# Designing a nanobody against a tRNA-binding domain

The target was the tRNA-binding domain of the phenylalanine--tRNA ligase beta subunit from Dehalococcoides mccartyi. The site spanned largely hydrophobic strands, neighbouring loops and a charged stretch of helix.

Target sequence: KDKWPNVYVGQIMEVNRHPNADRLVLVKVDWGQGQETVVTGAPNCKAGDKVVFARTGAVLIDGHNGKEMVLKPAVLRGVESCGMVCSERELGLSDEHEGILILPADAPVGMLAS

Starting nanobody: EVQLLESGGGLVQPGGSLRLSCAASGRTSSIFAMGWFRQAPGKGREFVATIDVEDGTTYYGDSVKGRFTISRDNSKNTAYLQMNSLRAEDTAVYYCAAISYGNAGLFPFGGYDYWGQGTQVTVSS

Backbone model:
Amino acid sequence: KDKWPNVYVGQIMEVNRHPNADRLVLVKVDWGQGQETVVTGAPNCKAGDKVVFARTGAVLIDGHNGKEMVLKPAVLRGVESCGMVCSERELGLSDEHEGILILPADAPVGMLAS
Amino acid sequence: EVQLLESGGGLVQPGGSLRLSCAASGRTSSIFAMGWFRQAPGKGREFVATIDVEDGTTYYGDSVKGRFTISRDNSKNTAYLQMNSLRAEDTAVYYCAAISYGNAGLFPFGGYDYWGQGTQVTVSS
């Protein structure tokens, strides 16, 4: 249950429009030991929310086949994405993936998620 | 909803070439990327290539890099896989797959929620 190395409680600091893609946003996440910018198409990212942040190298569930995959950095429409804000599906908690998982407001930034 | 239809598979001799096509239909505006996976007999499904449908950014599996080229035709909502210098180990069912914008964060290797039915490629003398 607490076996997601490289997956942390993070806090969204900013959400900005992607310069090259109307359906993507740039999400700056404070994960306790620094901040990273991730690119996502999720519709529910809002500054201040506590989220599940996966660093590159994290092992997540690919919802299509239910199998593990290792998160790697990617360039999405010209912007580097160094991590992921996760839905329940990537964490193996359910099939829910229409938006990212929002944690309780008191979730401690920087703690390993589980 | 998005539908993907592969074509272009067949029998080819070693060293030969083949071009696969994947036509997308339905709500094609939701597609972030289109790509190809393959499954050889007795093996798991292997990533082959993918392309961001807007900016053309591509990724290739190590076993095909330098021999295969993915491209797209925006006017037809179609991705192509040009396969050159084919070898017996390229024999597989090739599946077209697509990533929606909601899964863009898993590009290039994950997030493929839409799949075609597959087309057989056989490389044999």

Residues are numbered sequentially along each chain, not by an antibody scheme. At the start, all three binder loops, CDR1, CDR2 and CDR3, met at the target's Arg77, while CDR3 also reached its Leu24, Leu76, Met84 and Arg89. None of these nanobodies was made or assayed, and every structure and outcome is a prediction.

## Contacts across the binding loops

The first candidate, F32W+D55Y, ranked lower than the starting design, which remained the incumbent, or best design so far. Phe32 in CDR1 had rested against the target's Leu76 and Arg77, with a backbone hydrogen bond to the latter, and Asp55 in CDR2 had also lain against Arg77. The variant could not be placed reliably. Larger rings may have crowded the arginine, but neither change could be blamed alone.

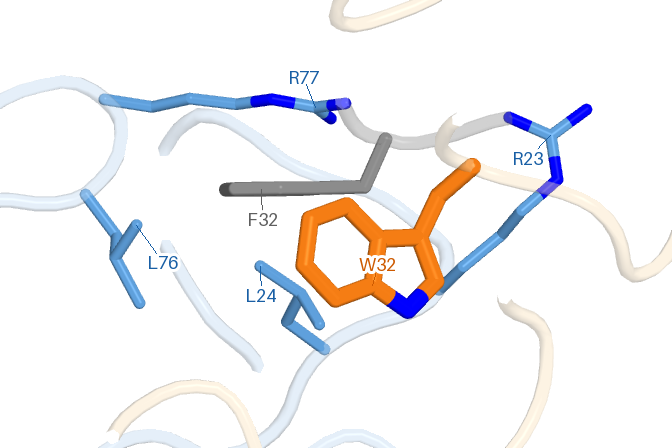
F32W near the target's Arg23, Leu24, Leu76 and Arg77, with the old side chain gray, the new one orange and target residues blue. Dashes in these pictures mark polar contacts in a single prediction; a bond that most other predictions lack is treated as absent in the text.

G111A left computed binding about level and was not kept. This CDR3 glycine had only grazed the target's Asp62, and alanine grazed both Asp62 and His64. The added methyl apparently buried too little surface to matter.

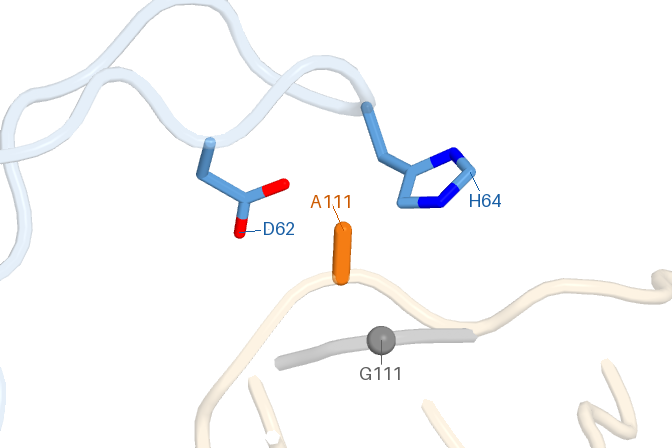
G111A beside the target's Asp62 and His64, with the old binder laid onto the new pose.

With P108S, predicted affinity fell. Pro108 in CDR3 had made only glancing contact with the target's Ala74, and the variant had no dependable pose, so the contacts did not explain the loss. Proline restricts the backbone and may have helped hold the loop in shape.

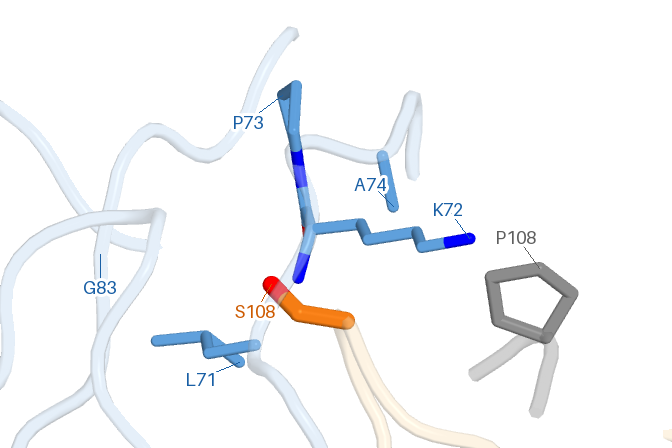
P108S laid onto the earlier design's pose, near the target's Lys72, Pro73 and Ala74.

S29I ranked about the same as the incumbent, which stayed. Both serine and isoleucine at this CDR1 position made a backbone hydrogen bond to the target's Arg23, a contact that needs no particular side chain.

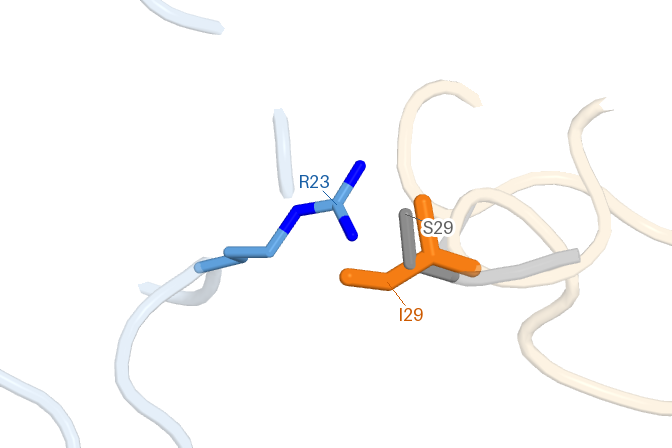
S29I beside the target's Arg23.

## Around the target's Arg77

Predicted affinity held steady with E54D. Glu54 in CDR2 had leaned against the target's Arg77, and the shorter aspartate kept that contact while adding a salt bridge. The arginine was already paired with the binder's Asp52, so another partner may have added little. The change was dropped.

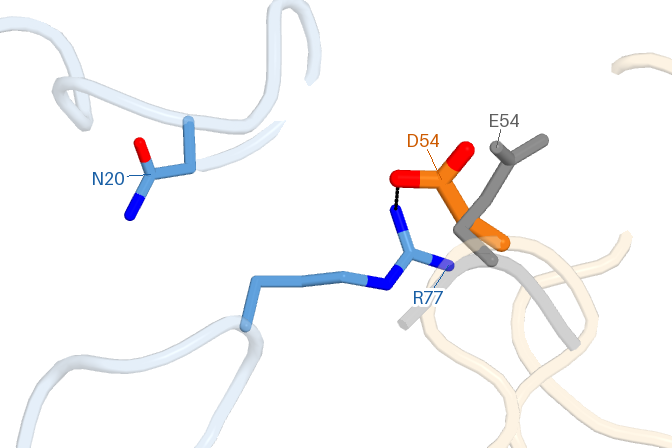
E54D with the target's Asn20 and Arg77.

Y101K was predicted to bind worse. Tyr101 in CDR3 had nestled among the target's Arg23, Leu24 and Arg77 and hydrogen-bonded to Arg77. The lysine variant gave no trustworthy complex. It probably missed the ring's broad surface, and a positive charge between arginines may have added to the cost.

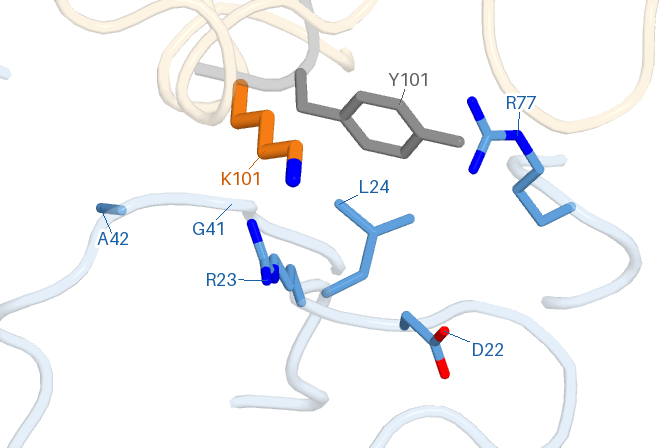
Y101K among the target's Arg23, Leu24 and Arg77.

D55G made little difference to computed binding and was not retained. Glycine gave up most of the binder's contact between Asp55 and the target's Arg77, while elsewhere binder Gly111 gained a backbone hydrogen bond to target Asp62. Either the acid was dispensable or the effects cancelled.

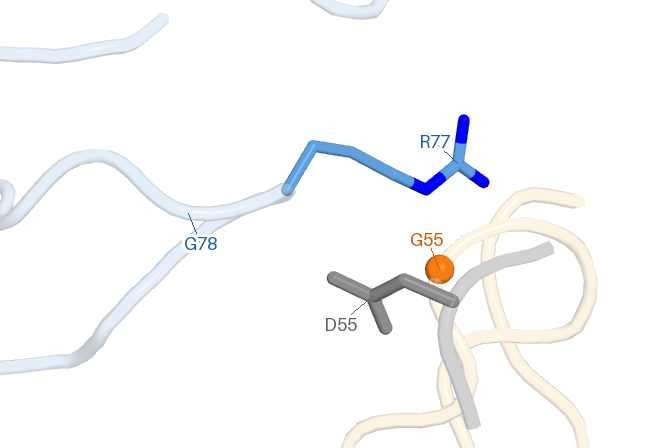
D55G near the target's Arg77 and Gly78.

Computed binding went down with D52E. Asp52 in CDR2 had sat against the target's Arg77 in a salt bridge, and with glutamate the binding mode became uncertain. Because the charge was unchanged, the result suggested that side-chain length mattered here.

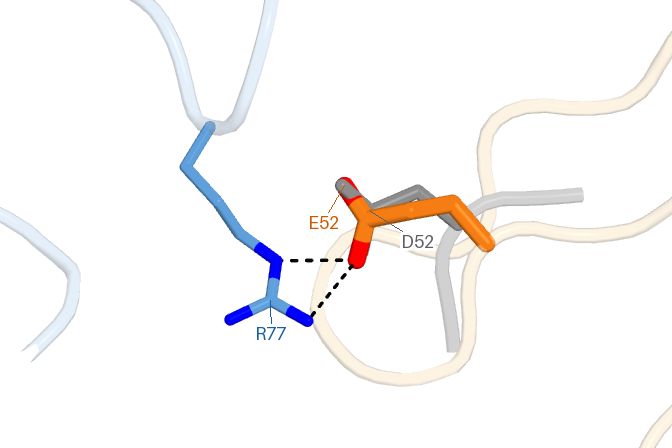
D52E beside the target's Arg77.

## The target's Met84, Leu76 and their neighbours

L106F ranked higher and became the incumbent. Leu106 in CDR3 had contacted the target's Met69 and Met84, whereas phenylalanine lay against Asp62, Met84 and Glu90. The wider ring probably covered this surface more fully, since methionine and the carbon stems of acidic residues can both support aromatic packing. Elsewhere, binder Gly111 gained a backbone hydrogen bond to target Asp62, and binder Asp113 bonded to the backbone of target His64. The framework's Trp115 lost its hydrogen bond to that histidine.

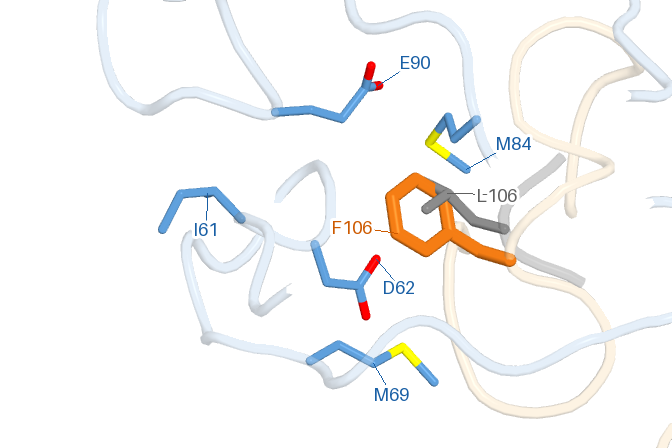
L106F with the target's Asp62, Met69, Met84 and Glu90.

On this new background, D52L made predicted affinity fall sharply. Leucine is branched like aspartate but cannot form its salt bridge to the target's Arg77, and no reliable pose emerged. Together with D52E, this suggested a need for both charge and short reach.

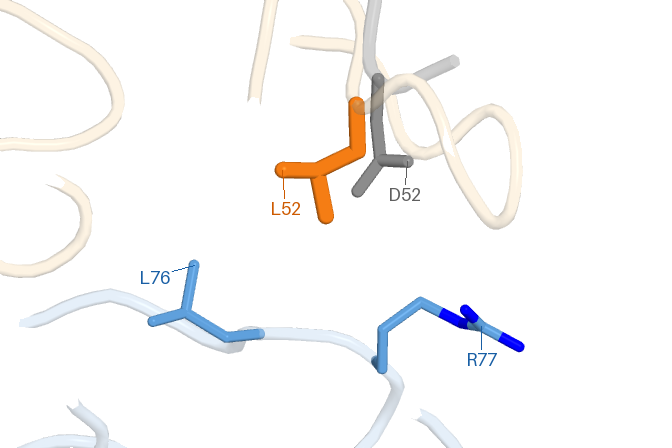
D52L near the target's Leu76 and Arg77.

F107D+Y112I was predicted to bind far worse. In CDR3, Phe107 had covered the target's Leu76, while Tyr112 by then only brushed its His64. The variant's placement was unresolved. Putting a carboxylate against leucine seemed the likelier cause, although the changes were not separated.

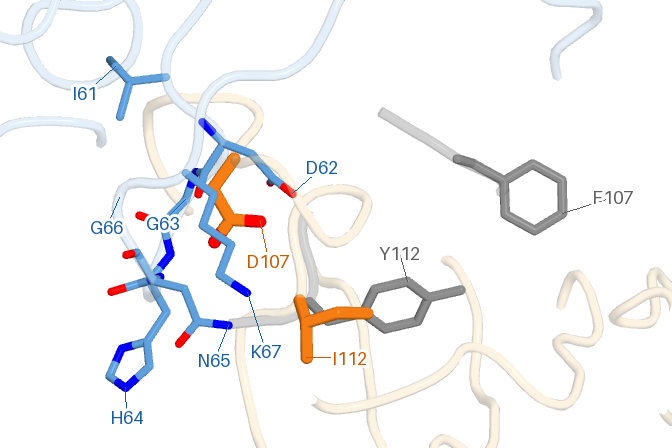
F107D+Y112I laid onto the earlier design's pose, near the target's Asp62, Gly63 and His64.

Y101L+F109Y ranked far lower. The binder lost Tyr101's ring against the target's Arg23, Leu24 and Arg77, along with its hydrogen-bonding hydroxyl, and could not be positioned with confidence. Binder Phe109 had scarcely reached target Met69, so suspicion fell on position 101, without proof from this pair.

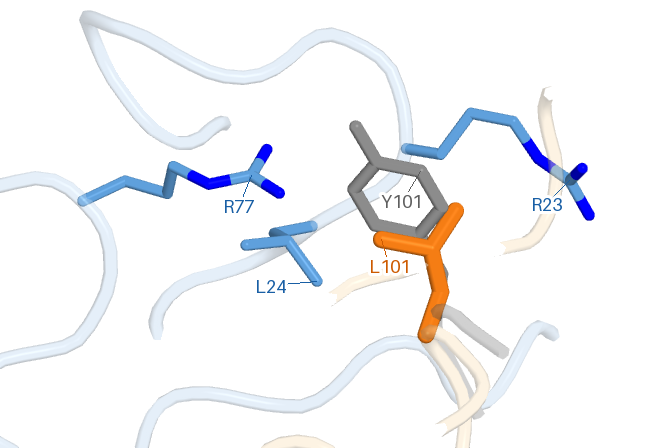
Y101L among the target's Arg23, Leu24 and Arg77.

With F32A, computed binding went down steeply. Alanine could in principle have kept the backbone hydrogen bond to the target's Arg77, but it could not replace a ring spanning Leu76 and Arg77. No convincing complex remained, which pointed to the ring as an anchor.

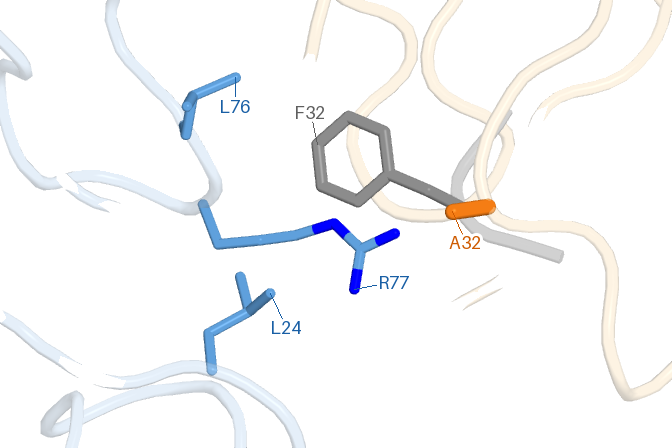
F32A with the target's Leu24, Leu76 and Arg77.

## The target's Arg89 and Arg77

D113Y ranked about level with the incumbent and was set aside. Asp113 in CDR3 had formed a salt bridge with the target's Arg89 and a hydrogen bond to the backbone of its His64. Tyrosine instead rested against His64, Arg89 and His97. Binder Tyr101 also gained a main-chain hydrogen bond with target Gly41, while binder Phe106 lost contact with target Asp62. New packing appeared to offset the lost polar bonds.

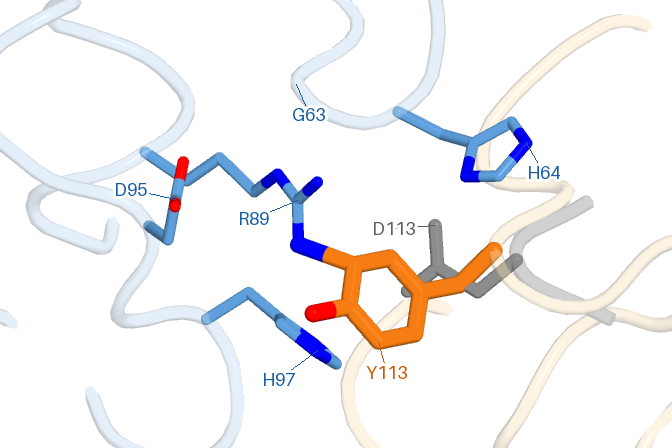
D113Y near the target's His64, Arg89 and His97.

Predicted affinity fell a long way with Y101Q. Glutamine can form hydrogen bonds, but it lacks the aromatic face that tyrosine had presented to the target's Arg23, Leu24 and Arg77. The pose became unreliable, suggesting that polarity alone was insufficient.

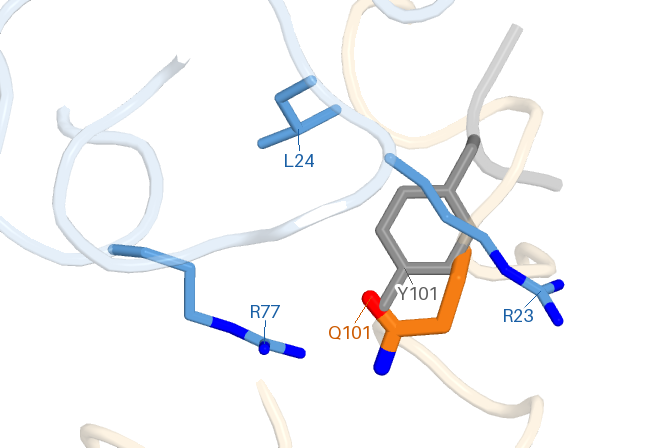
Y101Q with the target's Arg23, Leu24 and Arg77.

D52Y ranked far below the incumbent. It replaced the carboxylate paired with the target's Arg77 by a bulky neutral ring, and no clear binding mode was found. Aromatic rings can stack on arginine, but this position seemed to need a compact acid.

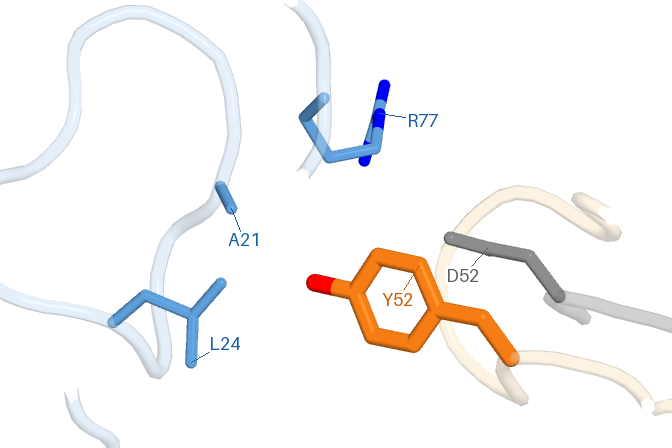
D52Y near the target's Ala21, Leu24 and Arg77.

Y101F was predicted to bind worse. Phenylalanine preserved the ring contacts with the target's Arg23, Leu24 and Arg77 but lost the hydrogen bond to Arg77. Farther off, binder Phe106 left target Asp62, and target His64 hydrogen-bonded to binder Trp115 in place of Asp113. Of the replacements tried at position 101, only this one retained a credible pose. The ring therefore seemed to seat the loop, with the hydroxyl adding to predicted affinity.

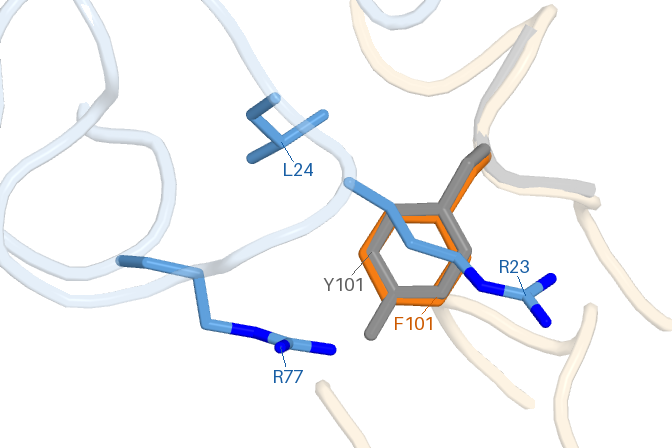
Y101F among the target's Arg23, Leu24 and Arg77.

## The surface near the target's Gly41 and Leu24

Computed binding went up with G102L, which joined L106F in the incumbent. Gly102 in CDR3 had only skimmed the target's Gly41, whereas leucine reached its Ala42, His97 and Glu98, probably filling empty space. The neighbouring binder Asn103 settled against His97 and hydrogen-bonded to it, although binder Asp113 lost its bond to the target's His64 backbone.

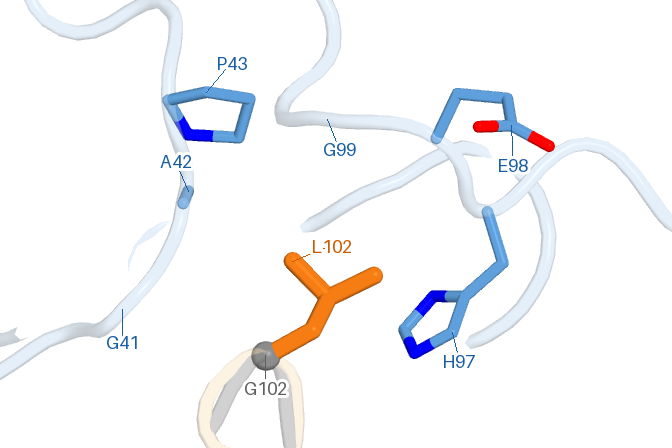
G102L with the target's Gly41, Ala42, His97 and Glu98.

With S29R+A104V, predicted affinity rose, and both changes were carried forward. Binder Arg29 made the same backbone hydrogen bond to target Arg23 as serine had. In CDR3, Ala104 had hardly reached the target's Leu24 and Leu76, but valine fitted against both. This hydrophobic contact was the more plausible source of the gain, though neither change was tried alone.

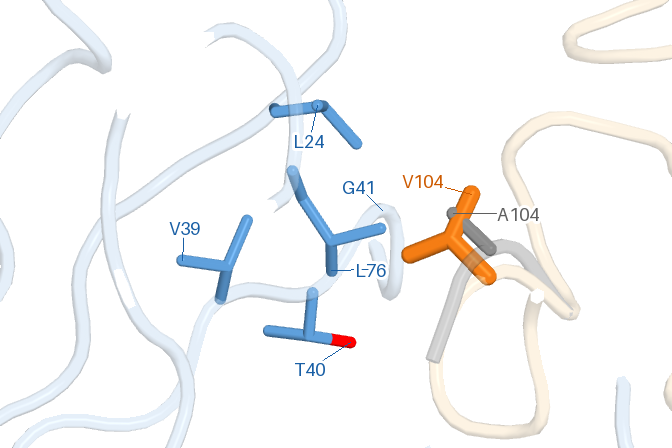
A104V near the target's Leu24, Gly41 and Leu76.

## The interface as a whole

The best design carried S29R+G102L+A104V+L106F. It ranked far higher than the start, and its interface was predicted with confidence.

Final sequence: EVQLLESGGGLVQPGGSLRLSCAASGRTRSIFAMGWFRQAPGKGREFVATIDVEDGTTYYGDSVKGRFTISRDNSKNTAYLQMNSLRAEDTAVYYCAAISYLNVGFFPFGGYDYWGQGTQVTVSS

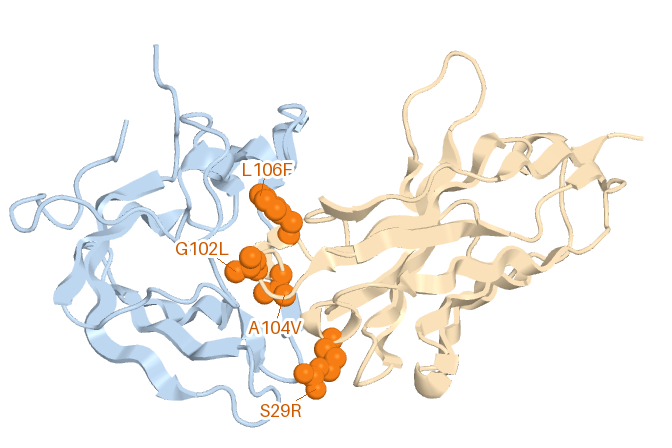
The final complex, with the target pale blue, the binder pale orange and side chains that differ from the start as orange spheres.

The predictions favored a binder that surrounded the target's Arg77 with a short acid at position 52, phenylalanine at 32 and tyrosine at 101, where both ring and hydroxyl appeared to count. They also favored more hydrophobic bulk in CDR3: phenylalanine at 106 against the target's Met84 region, leucine at 102 and, less certainly, valine at 104 against its Leu24 and Leu76. Leu102 was not among the final model's main contacts, so the reason for its benefit remained tentative. The binder's Pro108, and probably Phe107, were worth preserving, while positions 29, 54, 55, 111 and 113 tolerated the single changes tried.

The predictions disfavored lengthening or neutralizing the binder's Asp52, removing the ring at 32 or 101, and replacing Pro108 with serine. Paired changes also cautioned against a charge at 107 and against enlarging 32 and 55 together.